The target is the ribosome hibernation promoting factor from Deferribacterales, or possibly one domain of it. The site is made mostly of beta strands and their adjoining loops, with exposed hydrophobic side chains among charged ones.

Target sequence: MHIQITAKNIDLTDAIRSYVNKKIGKVKKYFDQVIEVHVVLEVQKNLHIAEVLVNAKGVFLKGLEKSEDLYASIDLAVDKIERQLVKYKEKIQSKKLMNKDFEEPFKLNVIETGSLDTDTPVTVISKQIPVKPMDVEEAVMQMDLLNKNFFVFRNADSSEVNVVYKRDDGNIGLIEP

Starting binder, a 71-residue minibinder: SNYGMEGLSREELREIMDSLMIIAAALLGELPGMEELQRRLFREYPRAVVSDTPEEYARVIRILLRVINSQ

Predicted structure:
Amino acid sequence: MHIQITAKNIDLTDAIRSYVNKKIGKVKKYFDQVIEVHVVLEVQKNLHIAEVLVNAKGVFLKGLEKSEDLYASIDLAVDKIERQLVKYKEKIQSKKLMNKDFEEPFKLNVIETGSLDTDTPVTVISKQIPVKPMDVEEAVMQMDLLNKNFFVFRNADSSEVNVVYKRDDGNIGLIEP
Amino acid sequence: SNYGMEGLSREELREIMDSLMIIAAALLGELPGMEELQRRLFREYPRAVVSDTPEEYARVIRILLRVINSQ
Repeated sequence: MHIQITAKNIDLTDAIRSYVNKKIGKVKKYFDQVIEVHVVLEVQKNLHIAEVLVNAKGVFLKGLEKSEDLYASIDLAVDKIERQLVKYKEKIQSKKLMNKDFEEPFKLNVIETGSLDTDTPVTVISKQIPVKPMDVEEAVMQMDLLNKNFFVFRNADSSEVNVVYKRDDGNIGLIEP
Repeated sequence: SNYGMEGLSREELREIMDSLMIIAAALLGELPGMEELQRRLFREYPRAVVSDTPEEYARVIRILLRVINSQ
């Protein structure tokens, strides 16, 4: 029911708004599990970017498409969402469904720290946060090894999720809740 | 005015916010009874994007971290 449109570097005309509402309206008509939809439209030089974020009863779905034509990008992004909704229709009622469309390019494994005398491995695939806590110095090393400008981790000293990042002056910053 | 996030460009703050939004949404999707928090995130994220300021990006980053850490 709730469709929100955010535009960046684009004049959000009535024509664009009407087109988005029509395309999303058809999706919500066929999939009553869809609670909220957020559409982000952006232009970078000649690339028109359409991102569609969907909350379907607690399942997050994302379609992101780029092209030289804004309406084409919207069409492709919505088509991607529709395919995801069809695929997960029977599973949208379940809390077990993970949103696989924003999976990070790396996987993080967790080795259970309490298994001193057992050969029973526990493998946990984390999409975004290392499961094993690390101190800030290790997080900075991981950020550098991964060639990233920021890194999300669980801080061993605070037990809180933090973000380390490279400042523009070459020093390291830390973001805490 | 420094938000605790000095030395980050507006674009870098947006990238951090986007990454944390994905994480927070995934965590909330695994938990029952989180509909109000999900609705709040779906409200706060687009407001920051429309504003397109370091201040709003930093504010939402902190909200997202607090949500992530409350789980």

The binder begins with three helices and an N-terminal loop against the target. Helix 1 covers target F150, V152, V163 and F60, helix 2 lies along target H38 and L53, and helix 3 meets target V161, I175 and P177. The loop reaches target Y165 and D168. Every structure and binding outcome here comes from a computed prediction of the interface, and none is measured.

Each mutant is one swap in the binder, made on the running best and compared with it.

## Mutant 1: N69->F

N69->F, in helix 3, is predicted to weaken binding. The asparagine touches target E160 and V161 and hydrogen-bonds to the V161 backbone. Phenylalanine still reaches V161 but cannot make that bond, a likely cost. The binder also moves, and its N-terminal loop loses hydrogen bonds to target Y165 and D168. The starting design remains the running best.

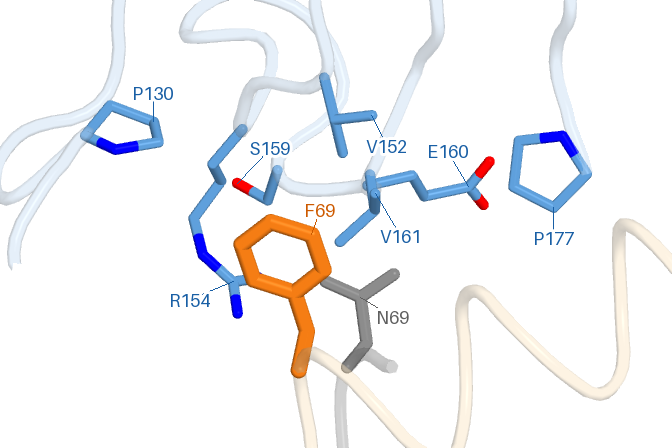
N69->F near target E160, V161 and P177, with the old side chain in gray, the new one in orange and target residues in blue. In every panel, a dashed line is a polar contact in that particular model; a bond that most other predictions lack is treated as absent in the text.

## Mutant 2: I22->E

With I22->E in helix 1, predicted affinity is higher. Isoleucine only grazes target Q128, whereas glutamate forms a salt bridge with target K62. The binder settles differently, bringing its R14 to target E42, M21 to target K62 and L28 to target F60. An acid probably suits this spot because a lysine is within reach. This mutant becomes the running best.

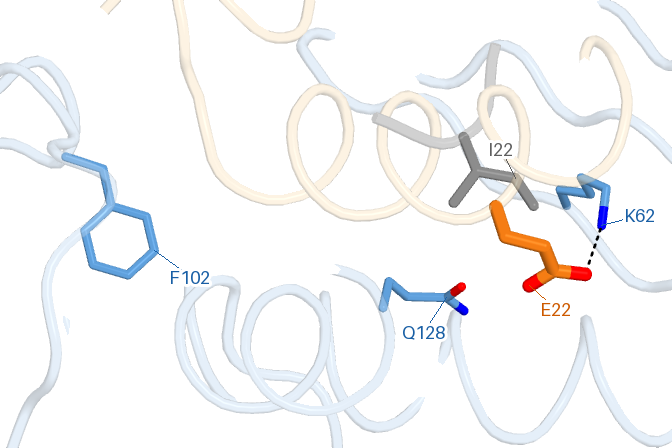
I22->E with target K62, F102 and Q128.

## Mutant 3: N69->F

N69->F, now on the design carrying E22, is predicted to bind far more weakly. The asparagine again supplies a hydrogen bond to the backbone of target V161. With phenylalanine, the binder cannot be placed reliably, so there are no new contacts to interpret. Both results suggest that this strand needs a polar partner, and N69 stays.

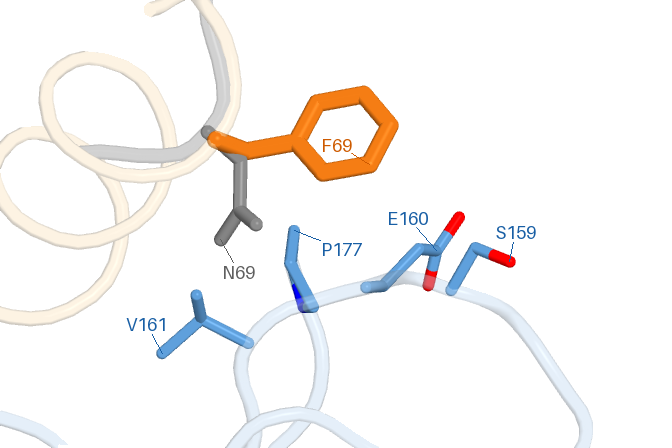
N69->F beside target S159, E160, V161 and P177.

## Mutant 4: E12->Q

E12->Q, in helix 1, is predicted to strengthen binding. Both side chains just brush target N149, so the contacts do not explain the gain. Removing a negative charge may help, since E12 lies near target D168 in the model of mutant 1, but that is conjecture. Q12 joins E22 in the running best.

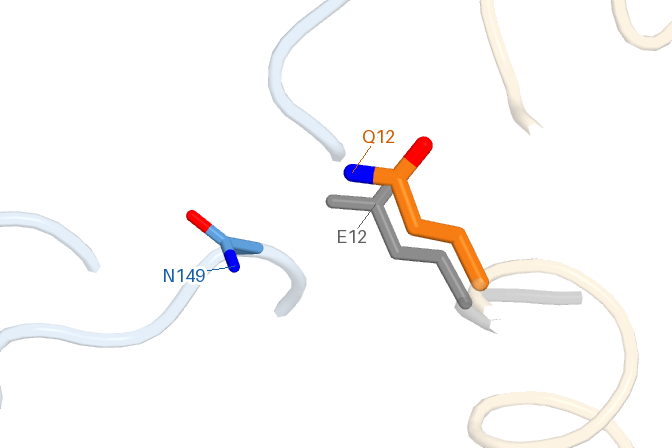
E12->Q next to target N149.

## Mutant 5: T53->S

T53->S leaves predicted affinity about the same. Neither residue makes lasting contact with the target from this loop, so losing a methyl group probably matters little. Elsewhere, binder L27 picks up a contact with target P121. The running best keeps T53.

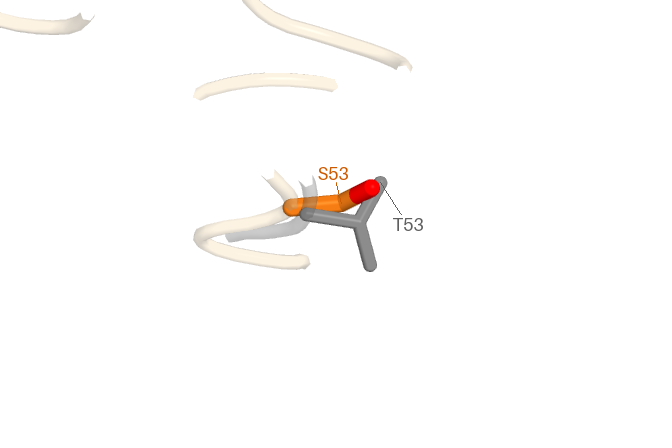
T53->S, with no target residue close enough to be drawn.

## Mutant 6: L64->I

Predicted affinity is lower with L64->I. Neither side chain holds a contact with the target from this helix 3 position, so any effect is presumably indirect. Isoleucine branches close to the backbone and may alter how the helices fit together. In helix 1, binder M21 and A25 lose target K62, and L27 loses target I125. The swap is dropped.

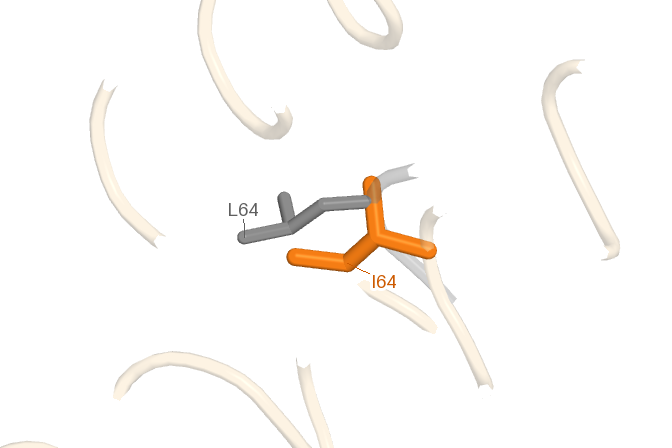
L64->I, with no target residue near enough to appear.

## Mutant 7: D52->K

The D52->K mutant is predicted to bind more weakly. From the loop after helix 2, aspartate forms a salt bridge with target K8. Lysine still touches K8 but replaces that attraction with a like charge, the probable cause. Along helix 1, binder R14 switches from target E42 to E51, D18 pairs with target K62, and M21 and A25 lose K62. D52 is retained.

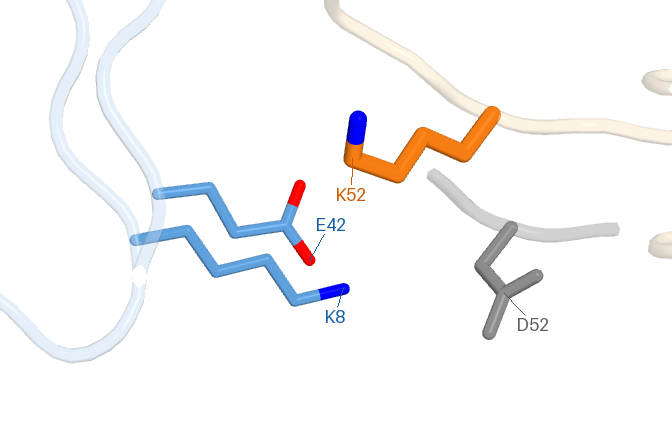
D52->K with target K8 and E42.

## Mutant 8: E22->R

E22->R is predicted to weaken binding. In the running best, this helix 1 glutamate now hydrogen-bonds to target Q128, while arginine finds no consistent partner. A positive charge plausibly fits poorly near the target's lysines. Binder R14 and D18 rearrange as in mutant 7, and E22 stays.

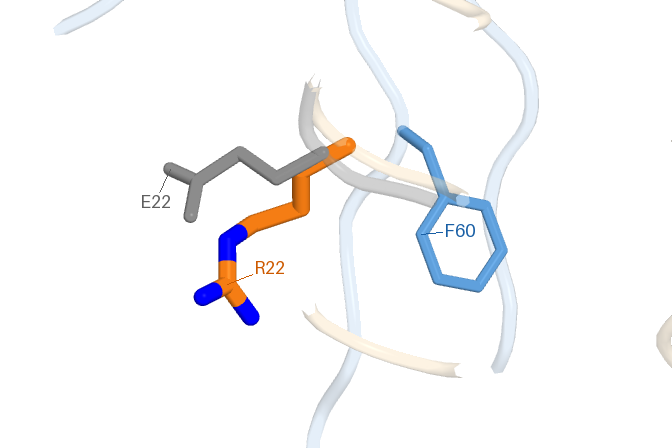
E22->R near target F60, with the old binder laid onto the new pose.

## Mutant 9: R62->W

With R62->W in helix 3, the binder is predicted to bind more weakly. Arginine donates a hydrogen bond to the backbone of target E176. Tryptophan gives this up and lies against target I175, E176 and P177, while binder L65 loses its contact with P177. The large ring may displace a useful neighbor. The running best is unchanged.

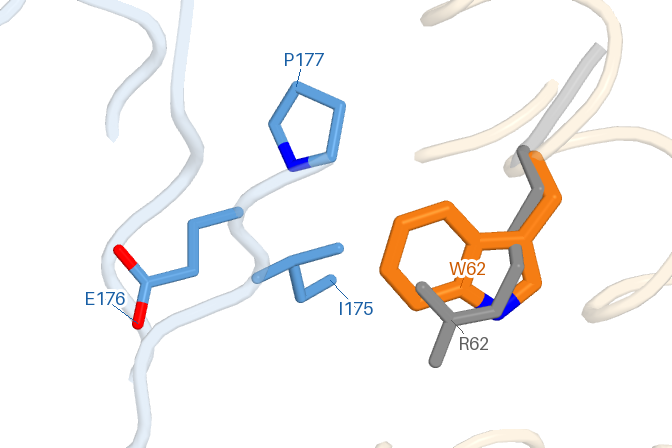
R62->W beside target I175, E176 and P177.

## Mutant 10: L20->W

L20->W makes predicted affinity much lower. Leucine in helix 1 rests on target V152 and V163. Tryptophan touches the same pair, but the binder is displaced, and its M5, E6 and G7 lose their hold on target I175, Y165 and D168. The ring seems too large for this hydrophobic seat, so L20 is kept.

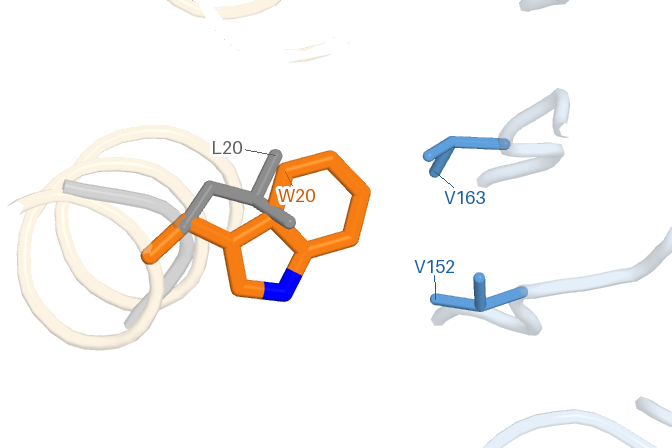
L20->W at target V152 and V163, with the old binder laid onto the new pose.

## Mutant 11: G7->W

G7->W, in the N-terminal loop, is predicted to weaken binding. Glycine makes a backbone-to-backbone hydrogen bond with target D168, which tryptophan trades for contact with target R167. The binder shifts, and the bond to target Y165 passes from binder E6 to G4. Glycine's small size and flexibility probably let the loop approach D168. The swap is not carried forward.

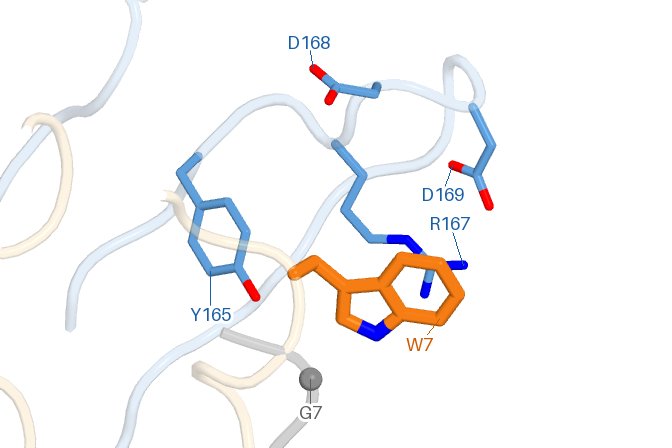
G7->W among target Y165, R167, D168 and D169.

## Mutant 12: E22->K

Predicted affinity is lower for E22->K. The helix 1 glutamate's hydrogen bond to target Q128 gives way to a lysine resting against target V124, and binder R14 and D18 rearrange as before. Glutamate has now outperformed isoleucine, arginine and lysine, which suggests a preference for negative charge over polarity alone. E22 remains.

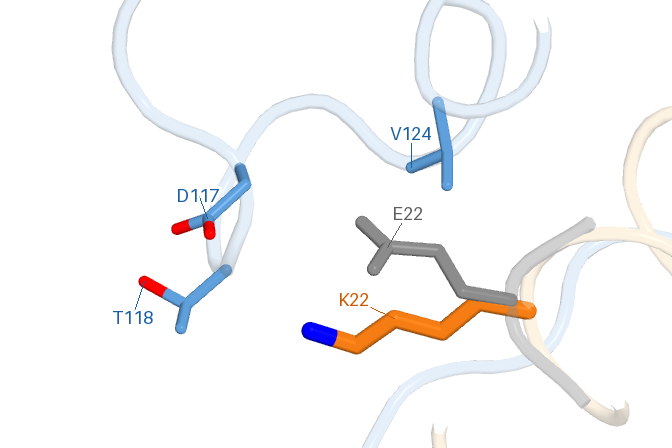
E22->K with target D117, T118 and V124, the old binder laid onto the new pose.

## Mutant 13: L27->I

L27->I makes no appreciable difference to predicted binding. Both residues sit against target I125 from helix 1, a contact that apparently accepts either shape of a similarly sized hydrophobic group. The running best keeps L27.

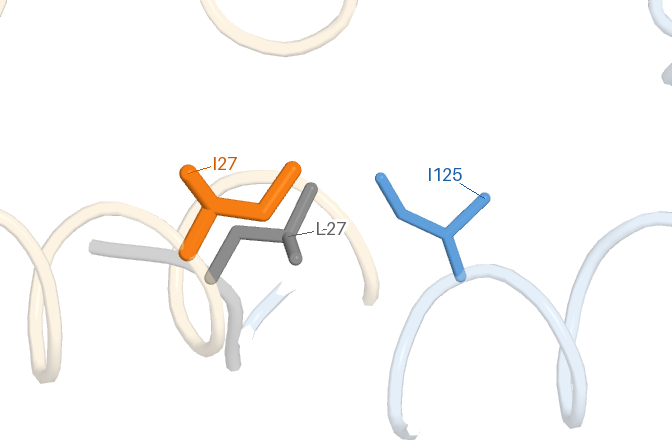
L27->I next to target I125.

## Mutant 14: M21->K

The M21->K mutant is predicted to bind much more weakly. Methionine in helix 1 lies against target F60 and K62, whereas lysine keeps no stable contact. The binder moves, losing the salt bridge from its R14 to target E42 and the contacts of A25 and A26 with target K62 and V124. A positive charge likely suits neither the hydrophobic patch nor the neighboring lysine. M21 stays.

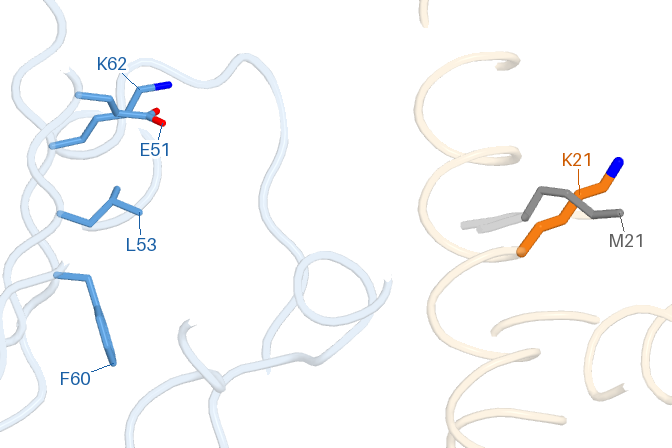
M21->K with target E51, L53, F60 and K62.

## Mutant 15: L65->F

L65->F, in helix 3, is predicted to weaken binding greatly. Leucine fits among target V161, I175 and P177. Phenylalanine adds contacts with target V163 and E176, but the binder repositions, its L20 loses V163, and its G7 loses the bond to target D168. As at position 20, extra bulk seems to disturb the wider fit. The swap is discarded.

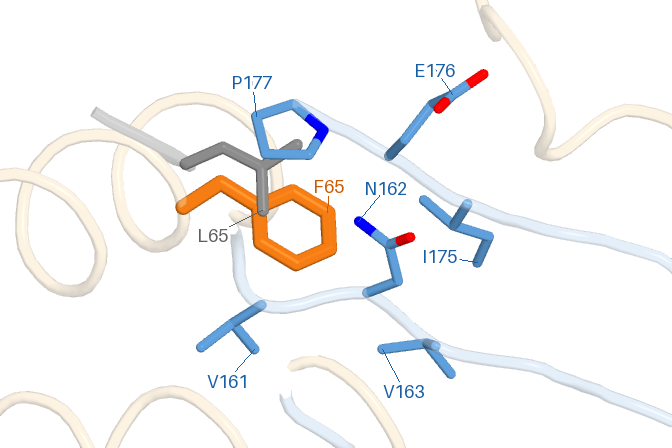
L65->F among target V161, V163, I175, E176 and P177.

## Mutant 16: E15->L

With E15->L in helix 1, predicted affinity is lower. Glutamate and leucine both only skim target F150, so the added hydrophobicity gains no real packing. Binder A25 loses target K62, but the contacts offer no clear explanation. E15 is retained.

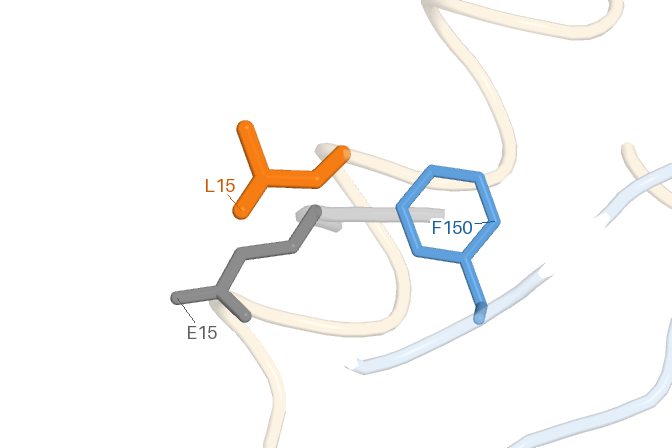
E15->L beside target F150.

## Mutant 17: R62->L

R62->L is predicted to bind about as well as the running best. Leucine lacks arginine's hydrogen bond to the backbone of target E176 and only lightly touches target I175 and E176. That bond therefore looks dispensable, and bulk becomes the likelier explanation for mutant 9. R62 stays in helix 3.

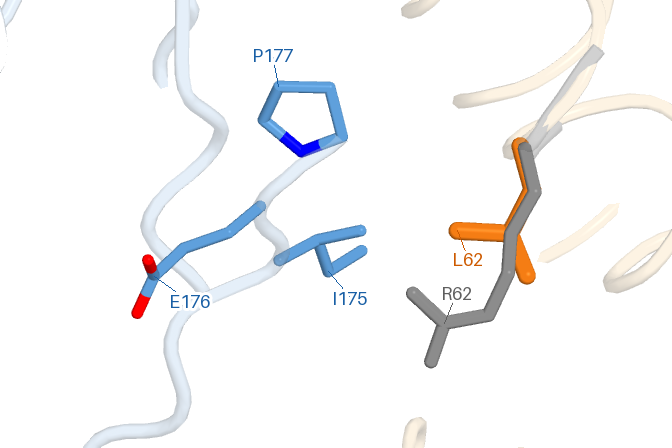
R62->L near target I175, E176 and P177.

## Mutant 18: P46->V

P46->V, in helix 2, is predicted to strengthen binding. Proline touches target H38, V40 and L53, and valine only H38. Valine restores a backbone NH, which may let the helix settle better, though the direct contacts do not explain the gain. The binder shifts, pairing its R14 with target E51 and D18 with target K62. Those pairs also appear in mutants 7, 8 and 12, so they cannot account for the outcome alone. V46 enters the running best.

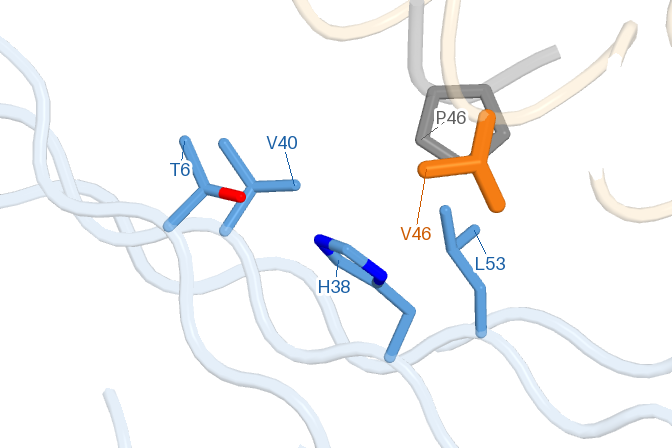
P46->V with target T6, H38, V40 and L53.

## The resulting design

The best design overall carries E12->Q + I22->E + P46->V and is predicted to bind far more tightly than the start, with a confidently modelled interface.

Final sequence: SNYGMEGLSREQLREIMDSLMEIAAALLGELPGMEELQRRLFREYVRAVVSDTPEEYARVIRILLRVINSQ

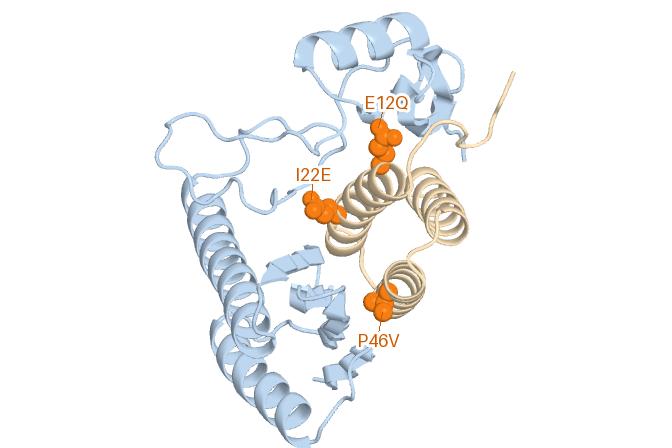
The whole final complex, with the target in pale blue, the binder in pale orange and the side chains that differ from the start as orange spheres.

## What this target wants

The predictions favor medium-sized hydrophobic side chains at the center: binder L20 on target V152 and V163, M21 on target F60, and L65 among target V161, V163, I175 and P177. Binder F42 and Y45 also cover target L53 and F60, though neither is varied here.

Around that center, the predictions favor asparagine at binder position 69 and glycine at 7, both hydrogen-bonding to target backbone. Position 22 does best with glutamate, whose partner varies between models and ends as target K127. Aspartate is preferred to lysine at 52, although its salt bridge to target K8 is absent from the final model. Glutamine at 12 and valine at 46 help for less certain reasons, while positions 27, 53 and 62 tolerate isoleucine, serine and leucine, respectively.

The predictions argue against large aromatic rings at binder positions 7, 20, 62, 65 and 69, even where they touch more of the target, and against positive charge at 21, 22 and 52. Little or no target contact does not make a position free to change, as both L64->I and E15->L lower predicted affinity.